# Nanobody side chains at an acidic surface of acyl carrier protein

An acidic protein surface poses a chemical problem: its carboxylates are well solvated, and a binder that covers them must compensate for the water it displaces. The target here was bacterial acyl carrier protein, at a site where charged loops border a helix bearing nonpolar side chains.

Target sequence: METLDIIKDILNDKLDIEPEKVTEETTFEDLEIDSLDQVELICELEDRLGIDFGEPEDLKTVGDVIAYTATLK

Starting nanobody (VHH): DVQLVESGGGLVQPGGSLRLSCAASGFTVSTTGMGWFRQAPGKEREFIGSILPYSGGAFYAVSEKGRFTISRDNSKNTLYLQMNSLRPEDTAVYYCAAVDFHGDTEYAYWGQGTLVTVSS

Folding the sequences together gives this model.
């Protein structure tokens, strides 16, 4: 399963966000998710990918998240 | 379609500086996650650092902090690695790589590499 698809699934399952709204250009601001929702997304993504995000800065879009996860494997 | 071509490698003396270029085609560097890697003879490929596609933020392997800088020039569709204070142990083939957002969670596109030799 592609990382983008995993992110779409989490956003849909947890936050009722339509998967077709989500692209690599999509910002968390566009999705209107708060800081708690962002933490939940990151935690779920960590669990599904078996990675530790650490403390990355400057993650603005879904594409930034995907690119960052690529460096952790 | 997608192609990455590294250049700028060569022979440089210890303490010197070198800037590597990664010319990209088939995609836009400012919307793609990209990184630099290297592989020394007899060693595994090593992550150097990367640049985030949309934010443009860069982050680096801890061991390379302070000597190497990643940047990009969107008008030339090119990624750069500026290397300063070079040491013989920096001798390696250097690769740029790009993320495929519709693929797996790893770098999917790679250049051919450019050789950097640090020696007197």
């Amino acid at each position: 399963m592609e990382t983008l698809d995993i992110i779409k699934d989490i956003l849909n399952d947890k936050l009722d966000i339509e998967p077709e709204k989500v692209t690599e250009e999509t910002t968390f601001e566009d999705l209107e998710i708060d800081s708690l929702d962002q933490v939940e997304l990151i935690c779920e993504l960590e669990d599904r990918l078996g990675i530790d995000f650490g403390e990355p800065e400057d993650l603005k879009t879904v594409g930034d998240v995907i690119a960052y996860t690529a460096t952790l494997k | 379609d997608v192609q990455l071509v590294e250049s700028g490698g060569g022979l440089v003396q210890p303490g010197g500086s070198l800037r590597l270029s990664c010319a990209a085609s088939g995609f836009t560097v400012s919307t793609t996650g990209m990184g630099w890697f290297r592989q020394a003879p007899g060693k595994e490929r090593e992550f150097i650092g990367s640049i985030l596609p949309y934010s443009g933020g860069a982050f680096y392997a801890v061991s390379e902090k302070g000597r190497f800088t990643i940047s990009r020039d969107n008008s030339k569709n090119t990624l750069y690695l500026q290397m300063n204070s070079l040491r013989p142990e920096d001798t390696a083939v250097y690769y740029c790589a790009a993320v495929d957002f519709h693929g797996d969670t790893e770098y999917a596109y790679w250049g051919q590499g450019t050789l950097v030799t640090v020696s007197s």

All structures were computed, and every statement about binding rests on a prediction, not a measurement. Each step tested a mutation against the working design, the best variant up to that point. Residues are numbered sequentially along each chain, without an antibody numbering scheme.

## The CDR2 and CDR3 loops

In step 1, Pro53Gly in CDR2 lowered predicted affinity. The proline had rested against target Asp64 and Ala67, whereas the glycine variant could not be placed reliably. Loss of the ring's packing or rigidity may have mattered in this background, and proline was retained.

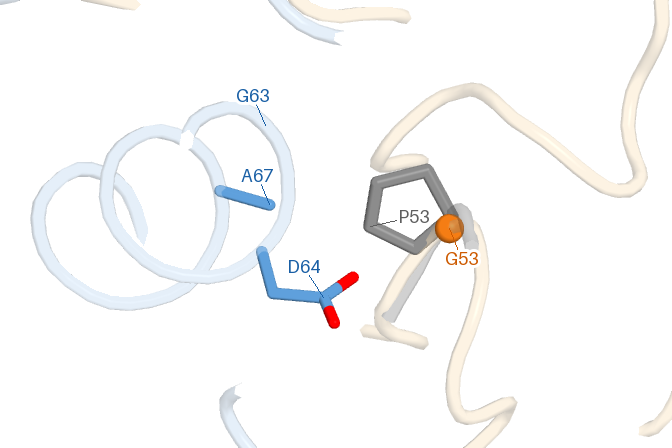
Pro53Gly is shown with the old side chain in gray, the new residue in orange and target Gly63, Asp64 and Ala67 in blue. The close-ups each come from a single predicted structure, whose polar contacts are dashed; the discussion ignores those that don't recur across predictions.

Phe101Tyr in CDR3, step 2, left predicted affinity about the same. Phenylalanine had touched target Glu24, Gly63 and Ile66. Tyrosine kept only Ile66, while binder Tyr54 gained packing against target Asp64, perhaps in compensation. The mutation was not adopted.

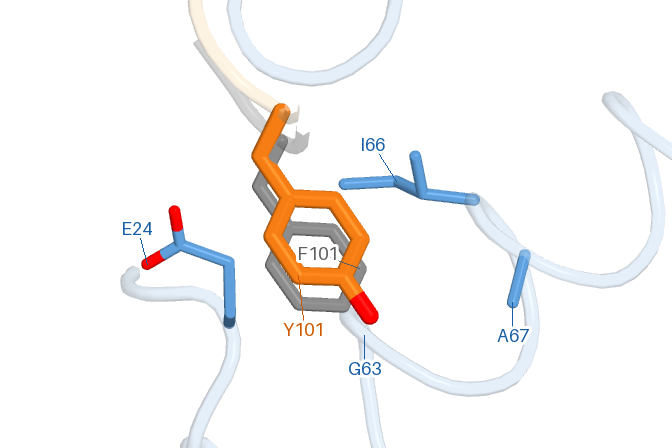
Phe101Tyr is shown with target Glu24, Gly63, Ile66 and Ala67.

The predicted effect of step 3, Gly103His in CDR3, was neutral. Both residues only grazed target Glu2, suggesting that the added imidazole found little to engage. Glycine stayed.

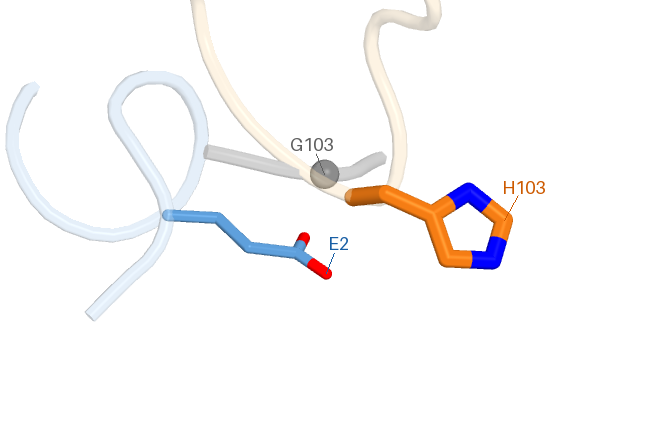
Gly103His is shown beside target Glu2.

Step 4, Tyr107Lys in CDR3, had a negative predicted effect. Tyrosine had lain against Ala70 and Thr71 of the target helix, and the lysine variant gave no dependable binding geometry. A flexible, charged chain was probably a poor substitute for the broad ring.

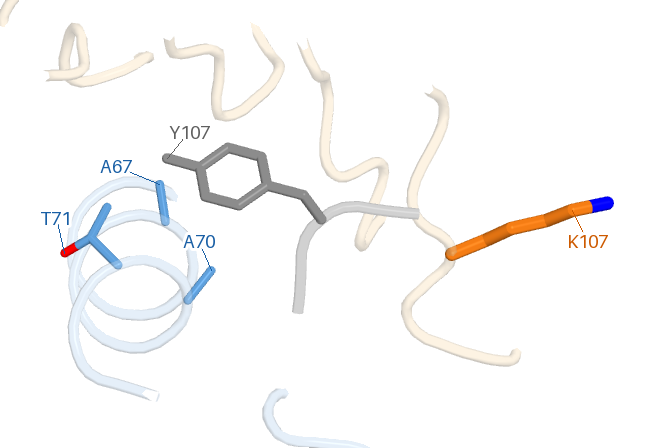
Tyr107Lys is overlaid on the earlier design's pose, with target Ala67, Ala70 and Thr71.

With Tyr54Leu in CDR2, step 5, predicted affinity was lower. Tyrosine had spanned target Glu24, Glu25, Thr61 and Gly63, and its backbone had hydrogen-bonded to target Asp64. The variant's placement was uncertain, but a branched hydrocarbon may have suited this polar patch poorly.

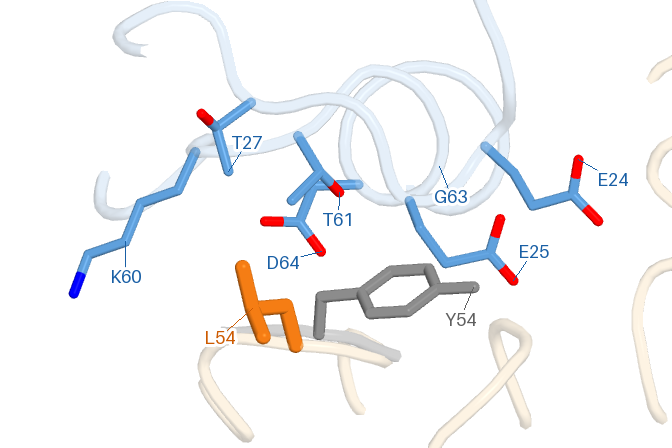
Tyr54Leu is shown with target residues including Glu24, Glu25, Thr61 and Asp64.

Step 6, Tyr54Pro, also reduced predicted affinity and yielded no trustworthy model of the complex. Proline lacks both tyrosine's reach and a backbone amide hydrogen, so it may have disrupted the bond to target Asp64 as well as the packing.

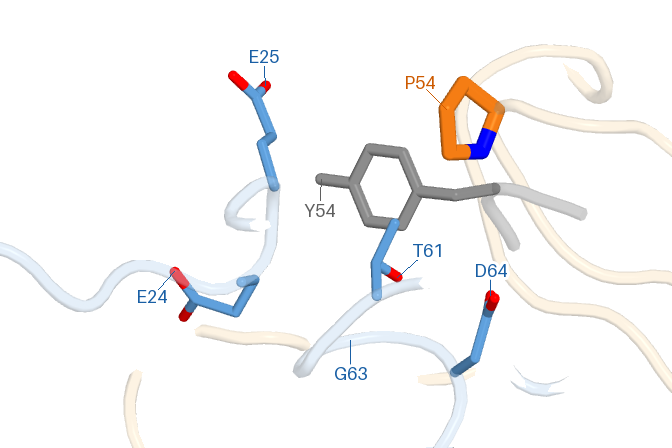
Tyr54Pro is shown with target Glu24, Glu25, Thr61, Gly63 and Asp64.

For Leu52Glu in CDR2, step 7, the predicted effect was negative. Leucine had nestled against target Leu59, Asp64 and Tyr68. Although the variant could not be positioned with confidence, a carboxylate there would probably be partly buried and repelled by that aspartate. The starting sequence remained the working design.

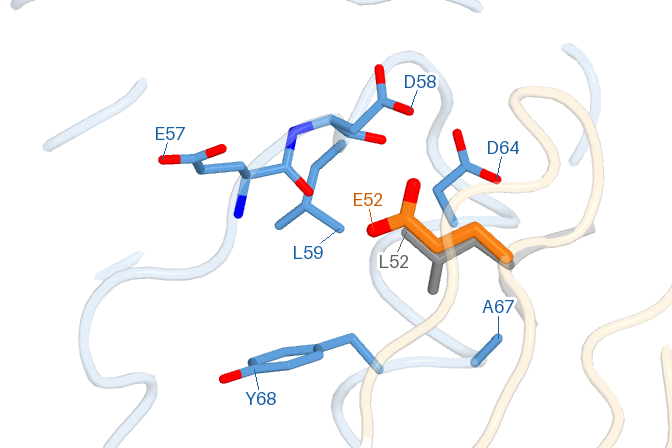
Leu52Glu is overlaid on the earlier design's pose, with target residues including Leu59, Asp64 and Tyr68.

## CDR3 at the end of the target helix

Step 8, Thr105Ala, raised predicted affinity. Threonine had hydrogen-bonded to target Lys73, whereas alanine packed against target Thr3, Thr69 and Ala70. The backbone of binder Asp104 now bonded to that lysine, and binder Val99 reached target Ala70. The smaller side chain apparently let the loop settle closer, and this variant became the working design.

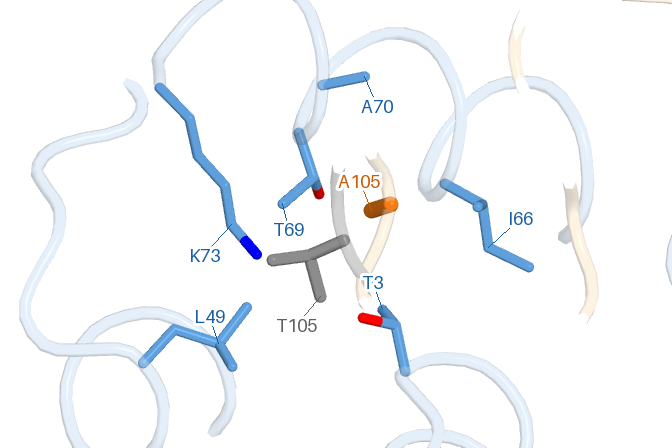
Thr105Ala is shown with target residues including Thr3, Thr69, Ala70 and Lys73.

Ala105Tyr, in step 9, gave lower predicted affinity. Tyrosine met target Glu2 and Thr3 but lost Thr69 and Ala70. The bond from binder Asp104 to target Lys73 also disappeared, although binder Leu52 gained contact with target Leu59. The result suggested limited room at this position, and alanine was kept.

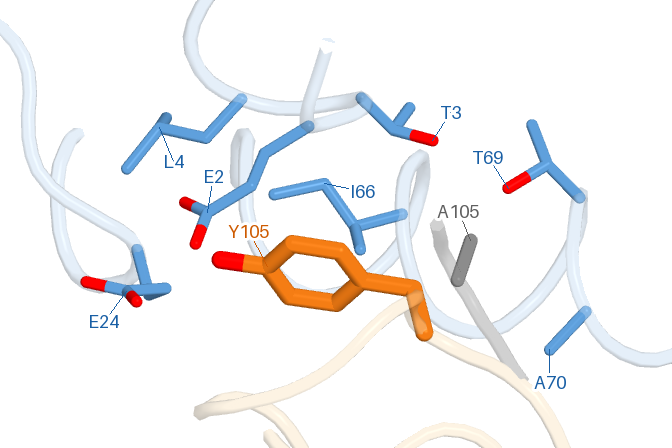
Ala105Tyr is shown with target residues including Glu2, Thr3, Thr69 and Ala70.

In step 10, Tyr107Asp had a strongly negative predicted effect. Tyrosine had covered target Ala70 and, in this background, hydrogen-bonded to target Thr71. No reliable arrangement emerged for aspartate, which presumably sacrificed packing while bringing negative charge to an acidic protein.

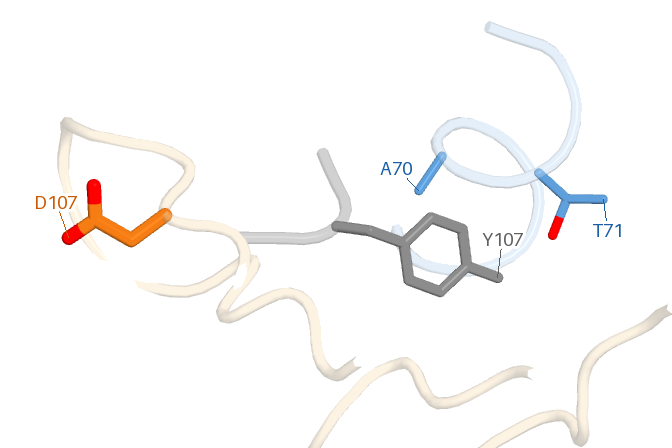
Tyr107Asp is overlaid on the earlier design's pose, with target Ala70 and Thr71.

## The target's polar patch and helix face

Predicted affinity was essentially unchanged by Tyr54Ser in step 11. Serine gave up target Glu24, Glu25 and Gly63, but preserved the backbone bond to target Asp64 and added a hydrogen bond to target Thr61. That bond, unavailable to the side chains of leucine or proline, may have offset the lost packing. The working design kept tyrosine.

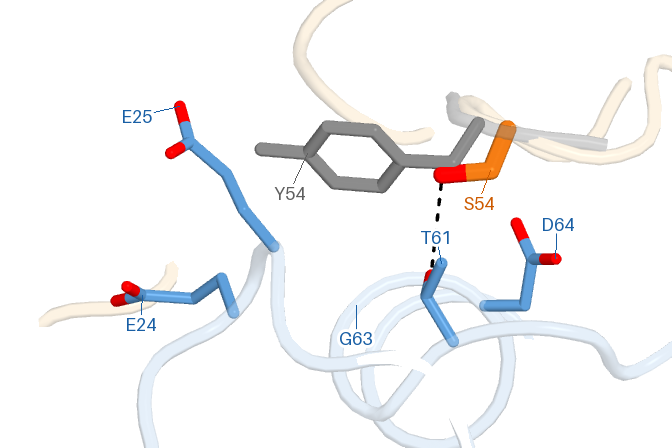
Tyr54Ser is shown with target Glu24, Glu25, Thr61, Gly63 and Asp64.

Step 12, Gly33Tyr in CDR1, made predicted affinity far lower. Glycine had only brushed target Ala67, and the variant's binding mode was unresolved. The space facing the helix was plausibly too tight for an aromatic ring.

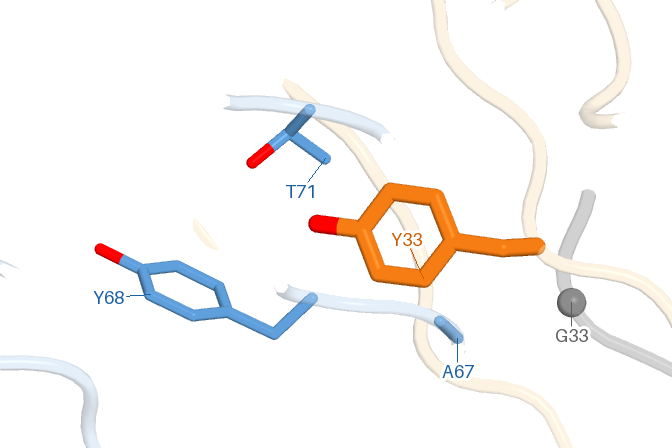
Gly33Tyr is shown with target Ala67, Tyr68 and Thr71.

Tyr107Val, step 13, sharply lowered predicted affinity. Tyrosine's contacts with target Ala70 and Thr71 gave way to an uncertain placement. Because valine is uncharged, the losses at this position seemed to share a cause beyond charge, probably removal of the long, hydroxyl-bearing ring. The working design still carried only Thr105Ala.

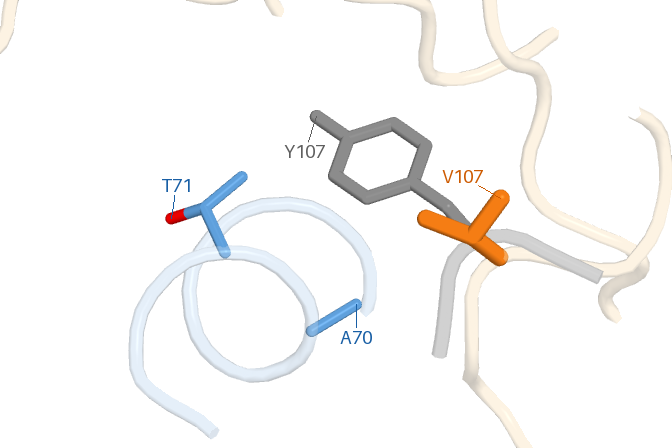
Tyr107Val is shown with target Ala70 and Thr71.

## Around target Glu24 and Asp64

Step 14 repeated Phe101Tyr, now alongside binder Ala105, and the predicted effect was positive. This time tyrosine preserved the ring's contacts with target Glu24, Gly63 and Ile66. Binder Leu52 and Tyr54 gained packing on target Leu59 and Asp64, respectively, while binder Ala105 lost target Thr3 and Thr69. The altered CDR3 may have accommodated the hydroxyl more readily, and the mutation was carried forward.

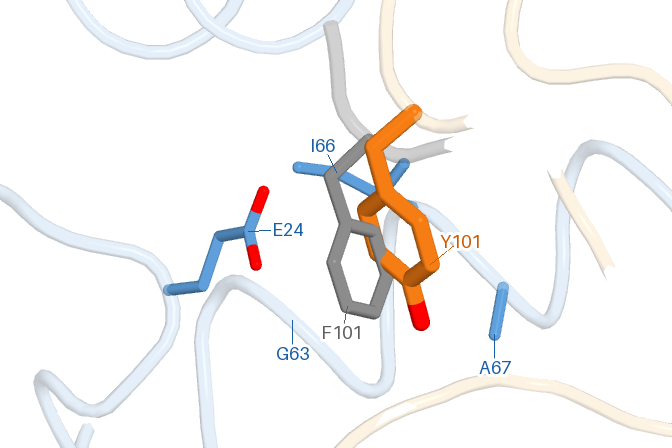
Phe101Tyr is shown with target Glu24, Gly63, Ile66 and Ala67.

On this background, Tyr54Ser lowered predicted affinity in step 15. Serine again bonded to target Thr61, but the tyrosine it replaced now also packed against target Asp64, and binder Leu52 lost target Leu59. These larger losses may have outweighed new hydrogen bonds from binder Ser50 and Tyr107 to target Thr71.

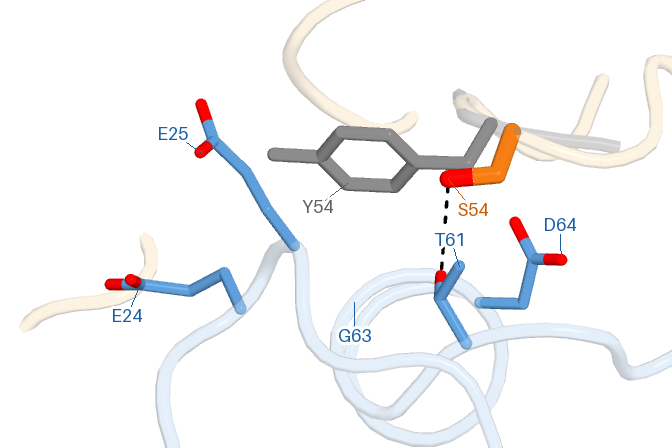
Tyr54Ser is shown with target Glu24, Glu25, Thr61, Gly63 and Asp64.

The predicted effect of Tyr54Glu, step 16, was strongly negative. Glutamate touched only target Thr61, and the backbone bonds from binder positions 54 and 55 to target Asp64 were both lost. Repulsion from target Glu24, Glu25 and Asp64 was a likely cause. Tyrosine stayed.

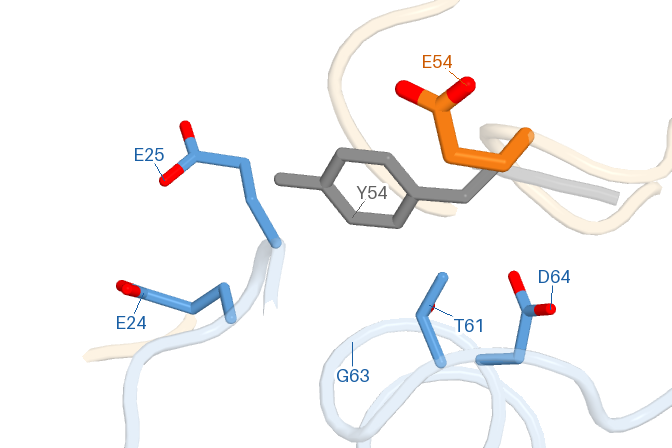
Tyr54Glu is shown with target Glu24, Glu25, Thr61, Gly63 and Asp64.

Step 17 repeated Pro53Gly, and predicted affinity was far higher. Where proline had pressed against target Asp64 and Ala67, glycine merely skimmed the aspartate. Binder Ser50 and His102 gained hydrogen bonds to target Thr71 and Glu24, respectively, and binder Ala105 regained target Thr3, although binder Leu52, Tyr54 and Val99 lost some packing. A freer CDR2 may have allowed the interface to resettle once CDR3 had changed, but the contacts did not fully explain the reversal from step 1. The mutation was kept.

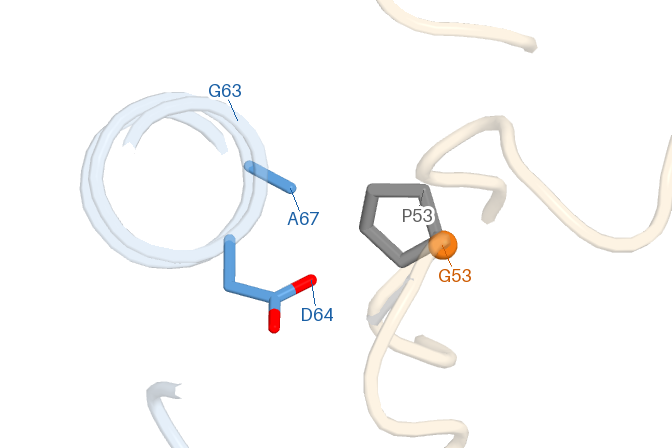
Pro53Gly is shown with target Gly63, Asp64 and Ala67.

## The whole interface

The best design was Pro53Gly/Phe101Tyr/Thr105Ala, with far higher predicted affinity than the start and a confidently modelled interface.

Final sequence: DVQLVESGGGLVQPGGSLRLSCAASGFTVSTTGMGWFRQAPGKEREFIGSILGYSGGAFYAVSEKGRFTISRDNSKNTLYLQMNSLRPEDTAVYYCAAVDYHGDAEYAYWGQGTLVTVSS

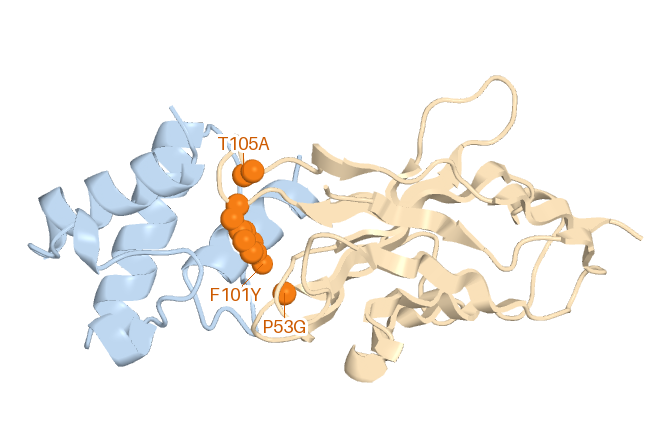
The final complex is shown with the target in pale blue, the binder in pale orange and side chains that differ from the start as orange spheres.

In CDR2, the predictions favored nonpolar Leu52 against target Asp64, Ala67 and Tyr68, and Tyr54 across the polar patch, with the backbones of binder Tyr54 and Ser55 bonded to target Asp64. In CDR3, they favored aromatic Tyr101 over target Gly63 and Ile66, small Ala105 beside target Thr3 and Thr69, and Tyr107 at target Ala70 and Thr71.

They disfavored carboxylates at binder positions 52, 54 and 107, bulky rings at 33 and 105, leucine or proline at 54, and lysine or valine at 107. Other preferences depended on the rest of the binder: Ser54 was tolerated only before Tyr101 was adopted, Tyr101 was favored only alongside Ala105, and Gly53 only once both CDR3 mutations were present.